The target was a DUF5640 domain-containing protein from Pseudomonadota.

Target sequence: MQERLERDAPLPTEMQGHWVDVDDPSTGLVVSGGEVTYSGQGVDYDYKLIGQADGAVTVSLKVNDESKDDTFQRSNITELVITPDGELHAYNVKFASQFARVSR

Starting minibinder sequence: SRELKLRVLRFLIRKLKANMGAHIGYMNDIIERLKQIPPGSPEARRLRADLKQAKRELAKMKRRLARLKRAYEEAAQ

Predicted complex (target, then binder):
């Protein structure tokens, strides 16, 4: 079962921080609290569904206005998945990308 | 554990396949819209460019799927 949380609630701790696409280092993903920024553009969502699937932690980003859902899904990351090994995967209708944490 | 790794990989494979299906639906929507508008219109030009990019993204998804399947096979040995 998924837990519904408002936008201002943080995404799971494991997802927080700065990430880069493993196949395109110029593409970044930043998770800071409840804010998700993909390639410098914030995802303008209303609420999130947090869950687990087979050991992975999942987040689905949602909008309240169902009439805008198609445009939202086409324009934004709508799902994130983090594995126990720390691999972050992000999905939208137009792409699926794997991210690695930026390390120092 | 090996069993946890296999469960996670099966989930990721299923998730990526579902995402690819949604992407194919997006591409089909572009194709259907293109049938309904003047070929020389600004919208038609934008949609053709979008379709070209969508084809490139599908190729990337196919490569990621192959990578996940290989990882599954390696973990299953």
């Amino acid at each position: 079962m998924q837990e519904r949380l408002e936008r201002d609630a943080p995404l799971p701790t494991e997802m927080q921080g700065h990430w880069v696409d493993v196949d395109d280092p110029s593409t970044g993903l930043v998770v800071s609290g409840g804010e998700v920024t993909y390639s410098g553009q914030g995802v303008d969502y209303d609420y999130k569904l947090i869950g687990q699937a087979d050991g992975a932690v999942t987040v689905s980003l949602k909008v309240n206005d169902e009439s805008k859902d198609d445009t939202f899904q086409r324009s934004n990351i709508t799902e994130l998945v983090i594995t126990p090994d720390g691999e972050l995967h992000a999905y939208n209708v137009k792409f699926a990308s794997q991210f690695a944490r930026v390390s120092r | 554990s090996r069993e946890l790794k296999l469960r996670v990989l099966r989930f990721l494979i299923r998730k990526l396949k579902a995402n690819m299906g949604a992407h194919i639906g997006y591409m089909n929507d572009i194709i259907e819209r293109l049938k309904q508008i003047p070929p020389g219109s600004p919208e038609a030009r934008r949609l053709r460019a979008d379709l070209k990019q969508a084809k490139r993204e599908l190729a990337k998804m196919k490569r990621r799927l192959a990578r996940l399947k290989r990882a599954y096979e390696e973990a299953a040995q």

Every structure and binding outcome described here was computed rather than measured.

The first mutant, N19→S/R64→N/R67→K, was computed to be strongly unfavorable against the starting design, which served as the template. In the template, binder N19 lay against target Y91 and hydrogen-bonded to the N92 backbone. On the binder's second helix, R64 formed salt bridges with target D21 and D23, and R67 with D23. The mutant could not be placed reliably on the target, and no single edit could be blamed.

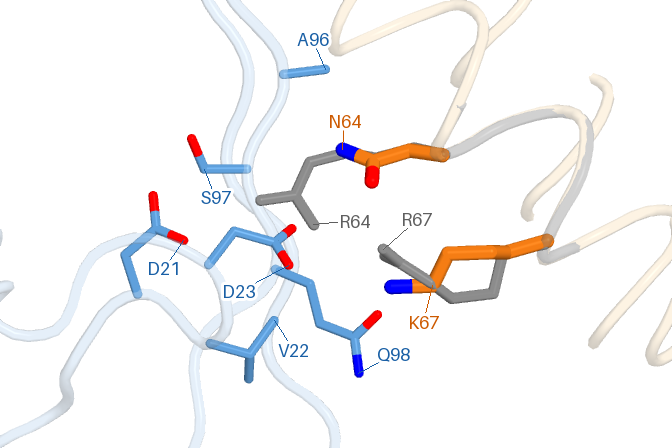
R64→N/R67→K laid onto the template's pose near target D21, D23, A96 and S97, with old side chains gray, new ones orange and target residues blue. The close-ups each come from a single predicted structure, whose polar contacts are dashed; the text follows the consensus of the predictions, so the two can differ.

L4→W was computed to be unfavorable. Binder L4, early in the first helix, rested against P84 in a target loop. Tryptophan kept that contact and reached target D85, while binder E57 gained a contact with target F95. These added contacts did not explain the decline, and leucine was retained.

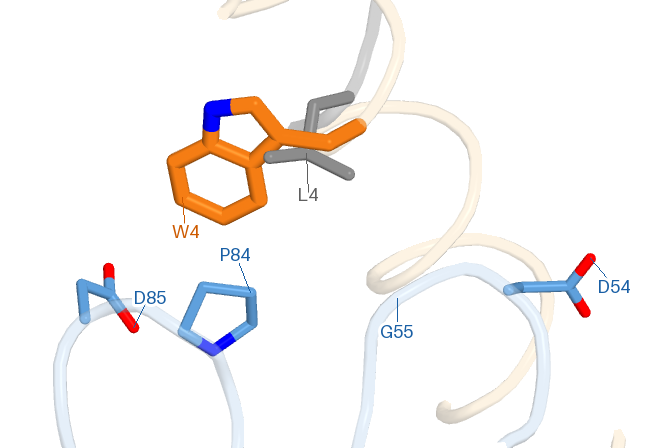
L4→W beside target D54, G55, P84 and D85.

For L12→R/L16→P, the computed effect was strongly unfavorable. Binder L12 had lain against target strand residues T83 and H89, and binder L16 had only grazed target A96. No dependable binding geometry emerged for the mutant. Arginine brought a charge to a packing position, and proline removed a backbone hydrogen-bond donor within the helix, so either could have been responsible.

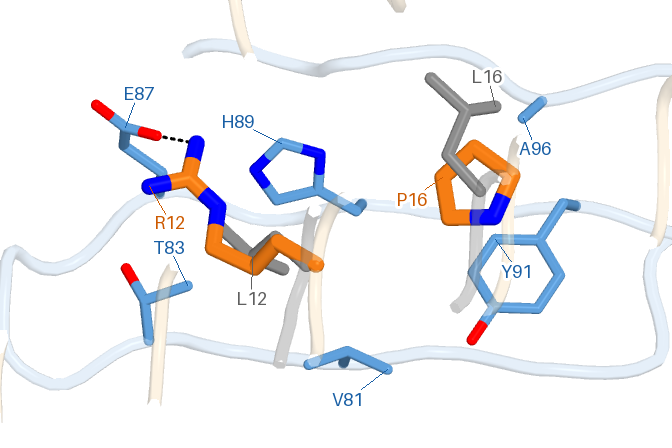
L12→R/L16→P near target T83, H89, Y91 and A96.

The mutant R7→W was computed to be highly unfavorable. Binder R7 had leaned on target loop residue D54, and with tryptophan the binder's placement became uncertain. A rigid, bulky ring may have fitted poorly beside this acidic loop, where arginine offered flexibility and a complementary charge.

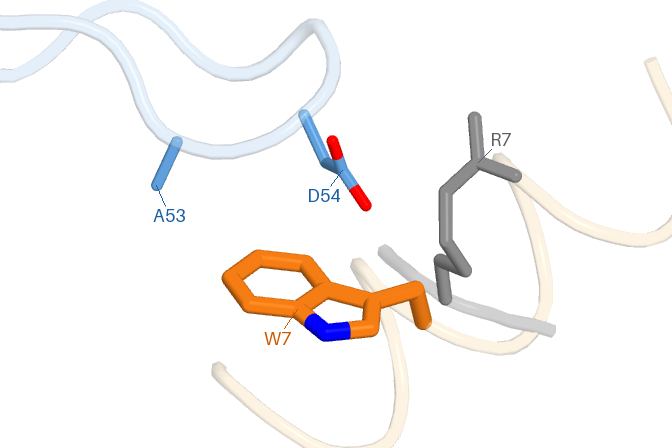
R7→W next to target A53 and D54.

I31→V/R64→M was computed to be favorable and became the template. Binder position 31 made no persistent target contact with either side chain. M64 gave up the arginine's salt bridges to target D21 and D23 and its hydrogen bond to the A96 backbone, settling against A96 and S97. New hydrogen bonds joined binder N19 to the target F95 backbone and binder K60 to target S97. A flexible, nonpolar side chain plausibly suited this strand, although the two edits were not separated here.

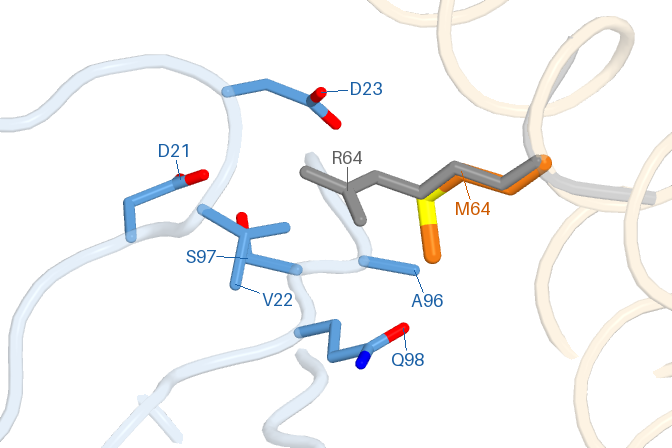
R64→M among target D21, D23, A96 and S97.

On this template, F11→A/H23→N/M61→F was computed to be strongly unfavorable. Binder F11 had covered a largely nonpolar patch formed by target A53, D54, A56, T58 and V81. Binder H23 had hydrogen-bonded to the target V93 backbone and touched K94, and binder M61 had met target F95. With all three sites altered and no reliable model of the complex, the loss could not be apportioned.

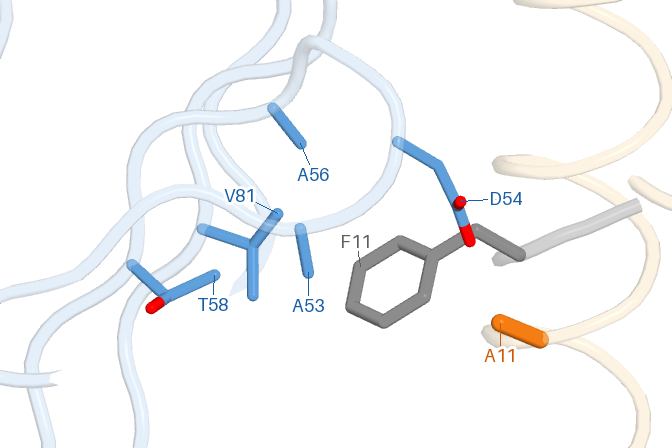
F11→A facing target A53, D54, A56, T58 and V81.

A strongly unfavorable result was computed for the single edit F11→H. Histidine only brushed target A53, D54 and Y91. Some contacts appeared elsewhere, including a salt bridge from binder E57 to target K94, but binder N19 lost its hold on target Y91 and F95, and binder Y26 left target K94. The smaller, more polar ring apparently could not seat the helix as phenylalanine had.

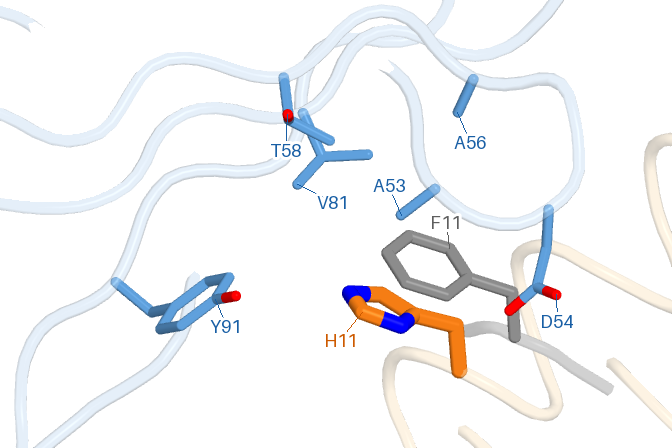
F11→H with target A53, D54, A56, T58, V81 and Y91.

F11→N was computed to be very unfavorable. Of the phenylalanine's contacts, asparagine retained just a glancing one with target D54. The neighboring interactions shifted: binder R7 gained a salt bridge to target D54 as binder R14 lost its own, and the bridge from binder K15 to target E79 broke. A short amide was probably a poor match for a surface rich in methyl groups.

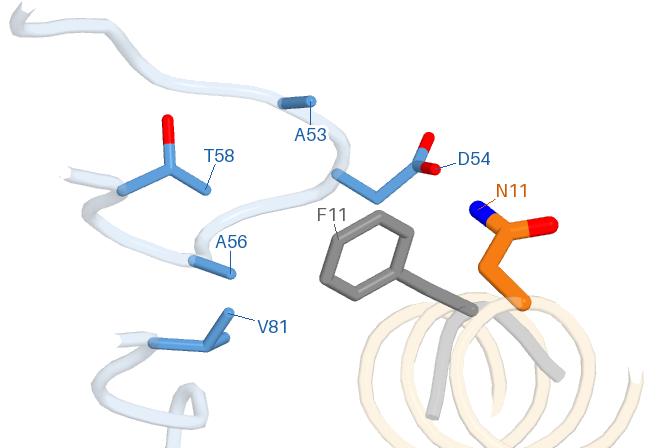
F11→N opposite target A53, D54, A56, T58 and V81.

The pair R14→L/K60→L was computed to be strongly unfavorable. Binder R14 had formed a salt bridge with target D54, while binder K60 had paired with target D21, touched D23 and hydrogen-bonded to S97. Neither leucine kept a steady contact, and binder F11 slipped away from target D54, A56 and V81. One or both positive charges may have helped align the binder.

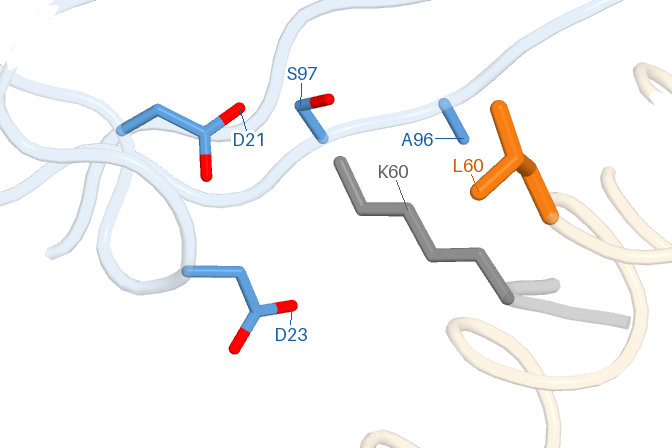
K60→L near target D21, D23, A96 and S97.

With F11→L/K60→L, the computed outcome was highly unfavorable. The edits removed the ring from the patch around target A56 and V81 and the charge from beside target D21. No trustworthy pose was found, and the accompanying edit left it unclear how leucine alone would have fared at binder position 11.

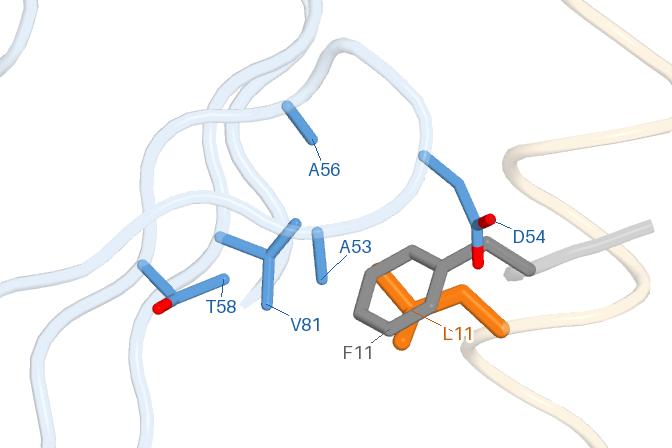
F11→L beside target A53, D54, A56, T58 and V81.

L4→F was computed to be strongly unfavorable. Phenylalanine preserved the leucine's contact with target P84 and added G55, so the contacts offered no clear cause. Both aromatic replacements had fared worse than leucine, but the larger tryptophan had cost less, which argued against size as the whole explanation.

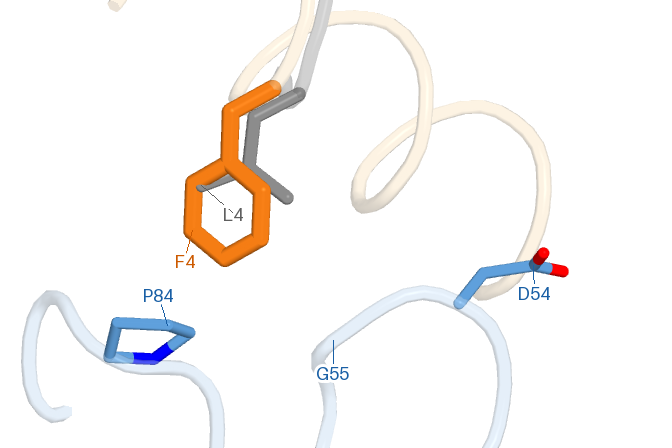
L4→F alongside target D54, G55 and P84.

The edit F11→I was computed to be very unfavorable. The binder no longer had a well-defined position on the target. Isoleucine preserved hydrophobicity but was shorter and branched close to the backbone, suggesting that the patch spanning target A53 to V81 also needed the reach and flat face of phenylalanine.

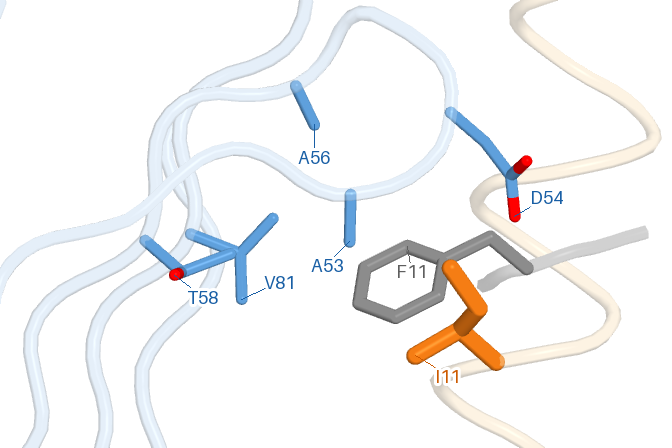
F11→I facing target A53, D54, A56, T58 and V81.

A favorable effect was computed for I24→V/P42→E/D50→E, and all three edits entered the template. Binder positions 24 and 42 had no lasting target contact before or after. D50 had none either, but E50, longer by one methylene group, formed a salt bridge with target K94. That added reach was a plausible source of the gain, though the edit was not tested alone.

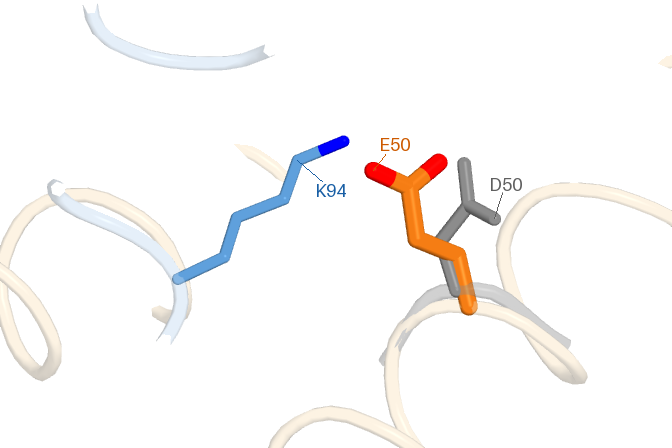
D50→E near target K94.

V24→I/V31→I was computed to be roughly neutral, and the template kept both valines. Neither restored isoleucine engaged the target, although binder K60 gained a hydrogen bond to the target A96 backbone. Unless the two reversions offset each other, this implied that the earlier gains had come mainly from R64→M and from one or both of P42→E and D50→E.

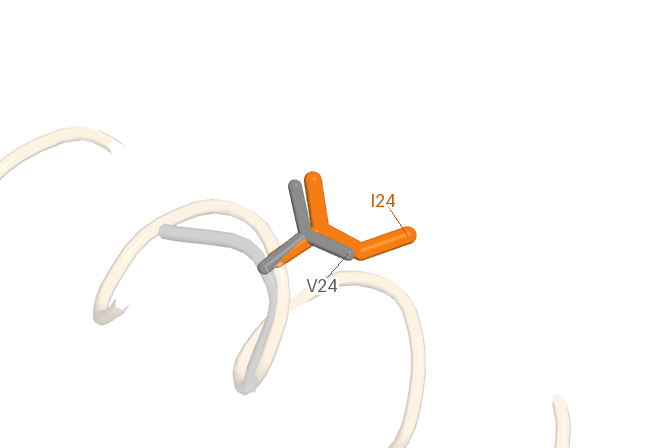
V24→I, with no target residue close enough to be drawn.

The mutant R7→A/L68→P was computed to be strongly unfavorable. Alanine still touched target D54, whereas proline lost the leucine's faint contact with target H89. Binder K15 also parted from target E79, and binder Y26 from target V93. Proline may have distorted the second helix and shifted the first, but a cost from losing the arginine could not be excluded.

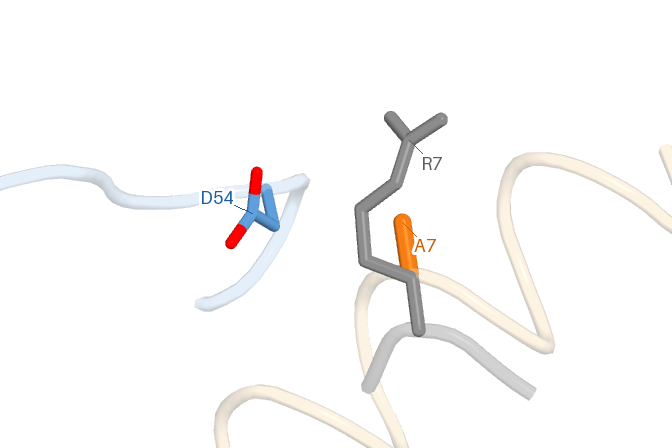
R7→A beside target D54.

For F11→I/Y26→E/R67→K, the result was computed to be highly unfavorable. Binder Y26 had lain against target R74, V93 and K94, and binder R67 had paired with target D23. The mutant yielded no credible bound arrangement. Because F11→I alone had done the same on the previous template, little could be inferred about the other two edits.

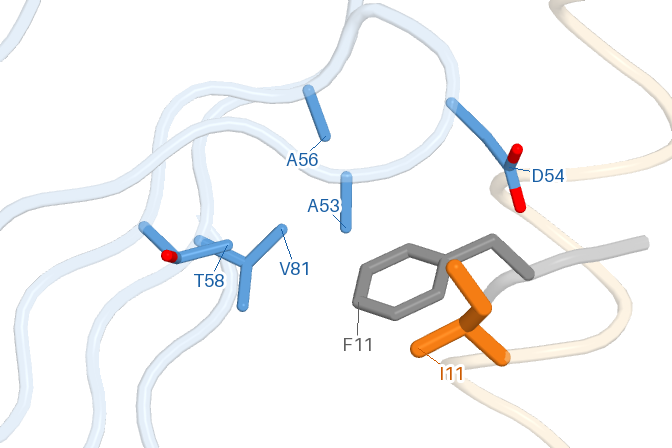
F11→I near target A53, D54, A56, T58 and V81.

L12→E/E57→T was computed to be strongly unfavorable. Binder E12 kept the leucine's contact with target H89 and added hydrogen bonds to H89 and Y91, while binder position 57 only skimmed target K94 and F95 in either form. Binder V8 moved from target G55 and T83 to A56, which binder F11 no longer touched. The new hydrogen bonds may not have repaid the cost of partly burying a carboxylate, although E57→T could also have contributed.

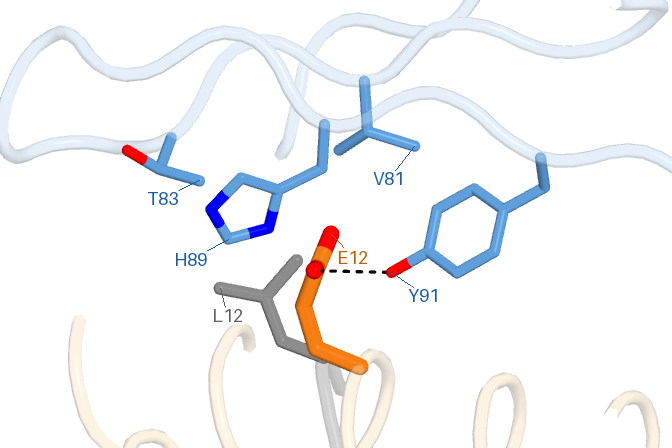
L12→E among target V81, T83, H89 and Y91.

On its own, N19→S was computed to be very unfavorable. Serine held the hydrogen bond to the target F95 backbone but lost the one to N92, along with the contact with Y91. Binder H23 and Y26 also lost interactions with target V93, and the bridge from binder E50 to target K94 disappeared. Asparagine's longer amide, able to donate and accept hydrogen bonds, probably tied this part of the helix to the target backbone.

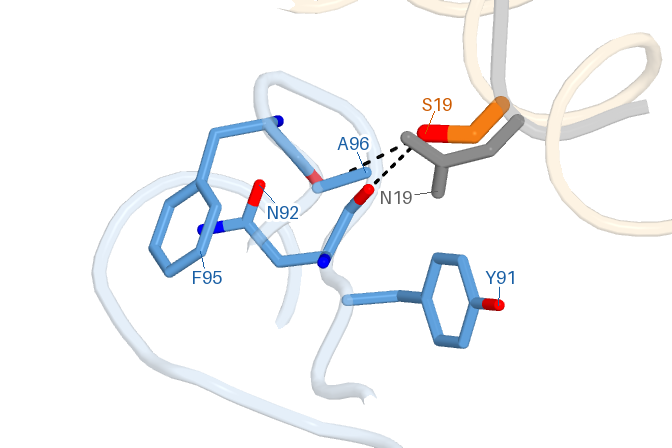
N19→S next to target Y91, N92, F95 and A96.

D29→H was computed to be strongly favorable and was carried forward. Binder D29 had formed a salt bridge with target R74. Histidine instead rested against F72 in a target loop, and binder Y26 gained contact with the same ring. Binder K60 also acquired a hydrogen bond to the target A96 backbone. The small aromatic cluster was probably worth more than the charge pair it replaced.

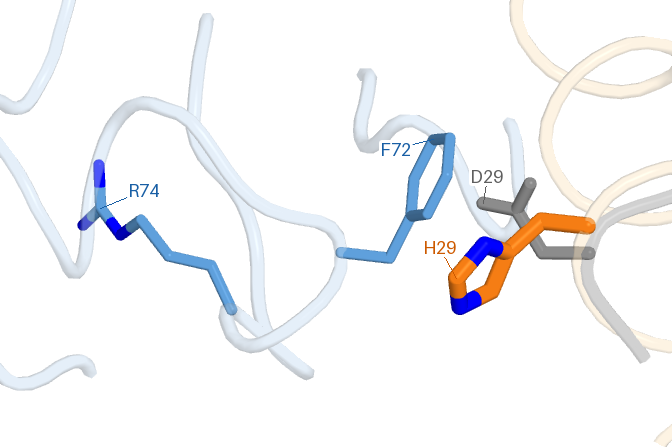
D29→H with target F72 and R74.

This mutant was the best design overall and was computed to be far more favorable than the start. It carried I24→V/D29→H/I31→V/P42→E/D50→E/R64→M.

Final sequence: SRELKLRVLRFLIRKLKANMGAHVGYMNHIVERLKQIPPGSEEARRLRAELKQAKRELAKMKRMLARLKRAYEEAAQ

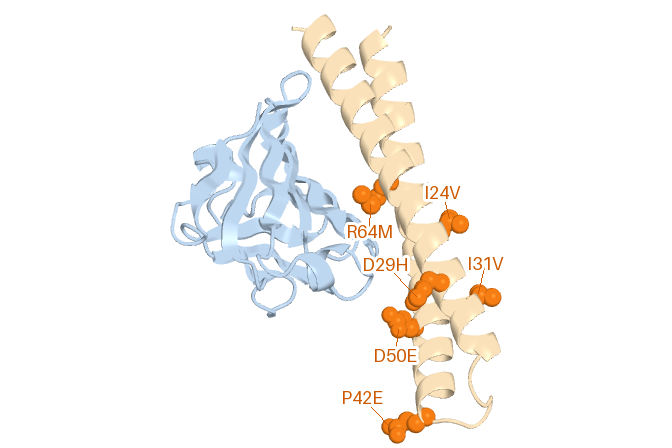
The whole final complex, with the target pale blue, the binder pale orange and the side chains that differ from the start shown as orange spheres.

On the binder's first helix, the predictions favored phenylalanine at position 11 over target A53, A56, T58 and V81, asparagine at 19 against the target N92 and F95 backbone, and the rings of Y26 and H29 against target F72. Leucine was preferred at binder position 4 and probably at 12, while basic R14 and K15 complemented target D54 and E79. On the second helix, the favored design placed methionines 61 and 64 along target F95 to S97, with positive side chains at 60 and 67 facing target D21 and D23. Support for binder E50 was weaker, since its salt bridge was absent from the final interface.

The predictions disfavored smaller or more polar replacements for binder F11, serine at 19, and bulky aromatics at 4 or 7. Less directly, combined edits argued against a charge at 12, leucines at 14 and 60, and prolines within the helices. Extra contacts alone were no guarantee of better predicted binding.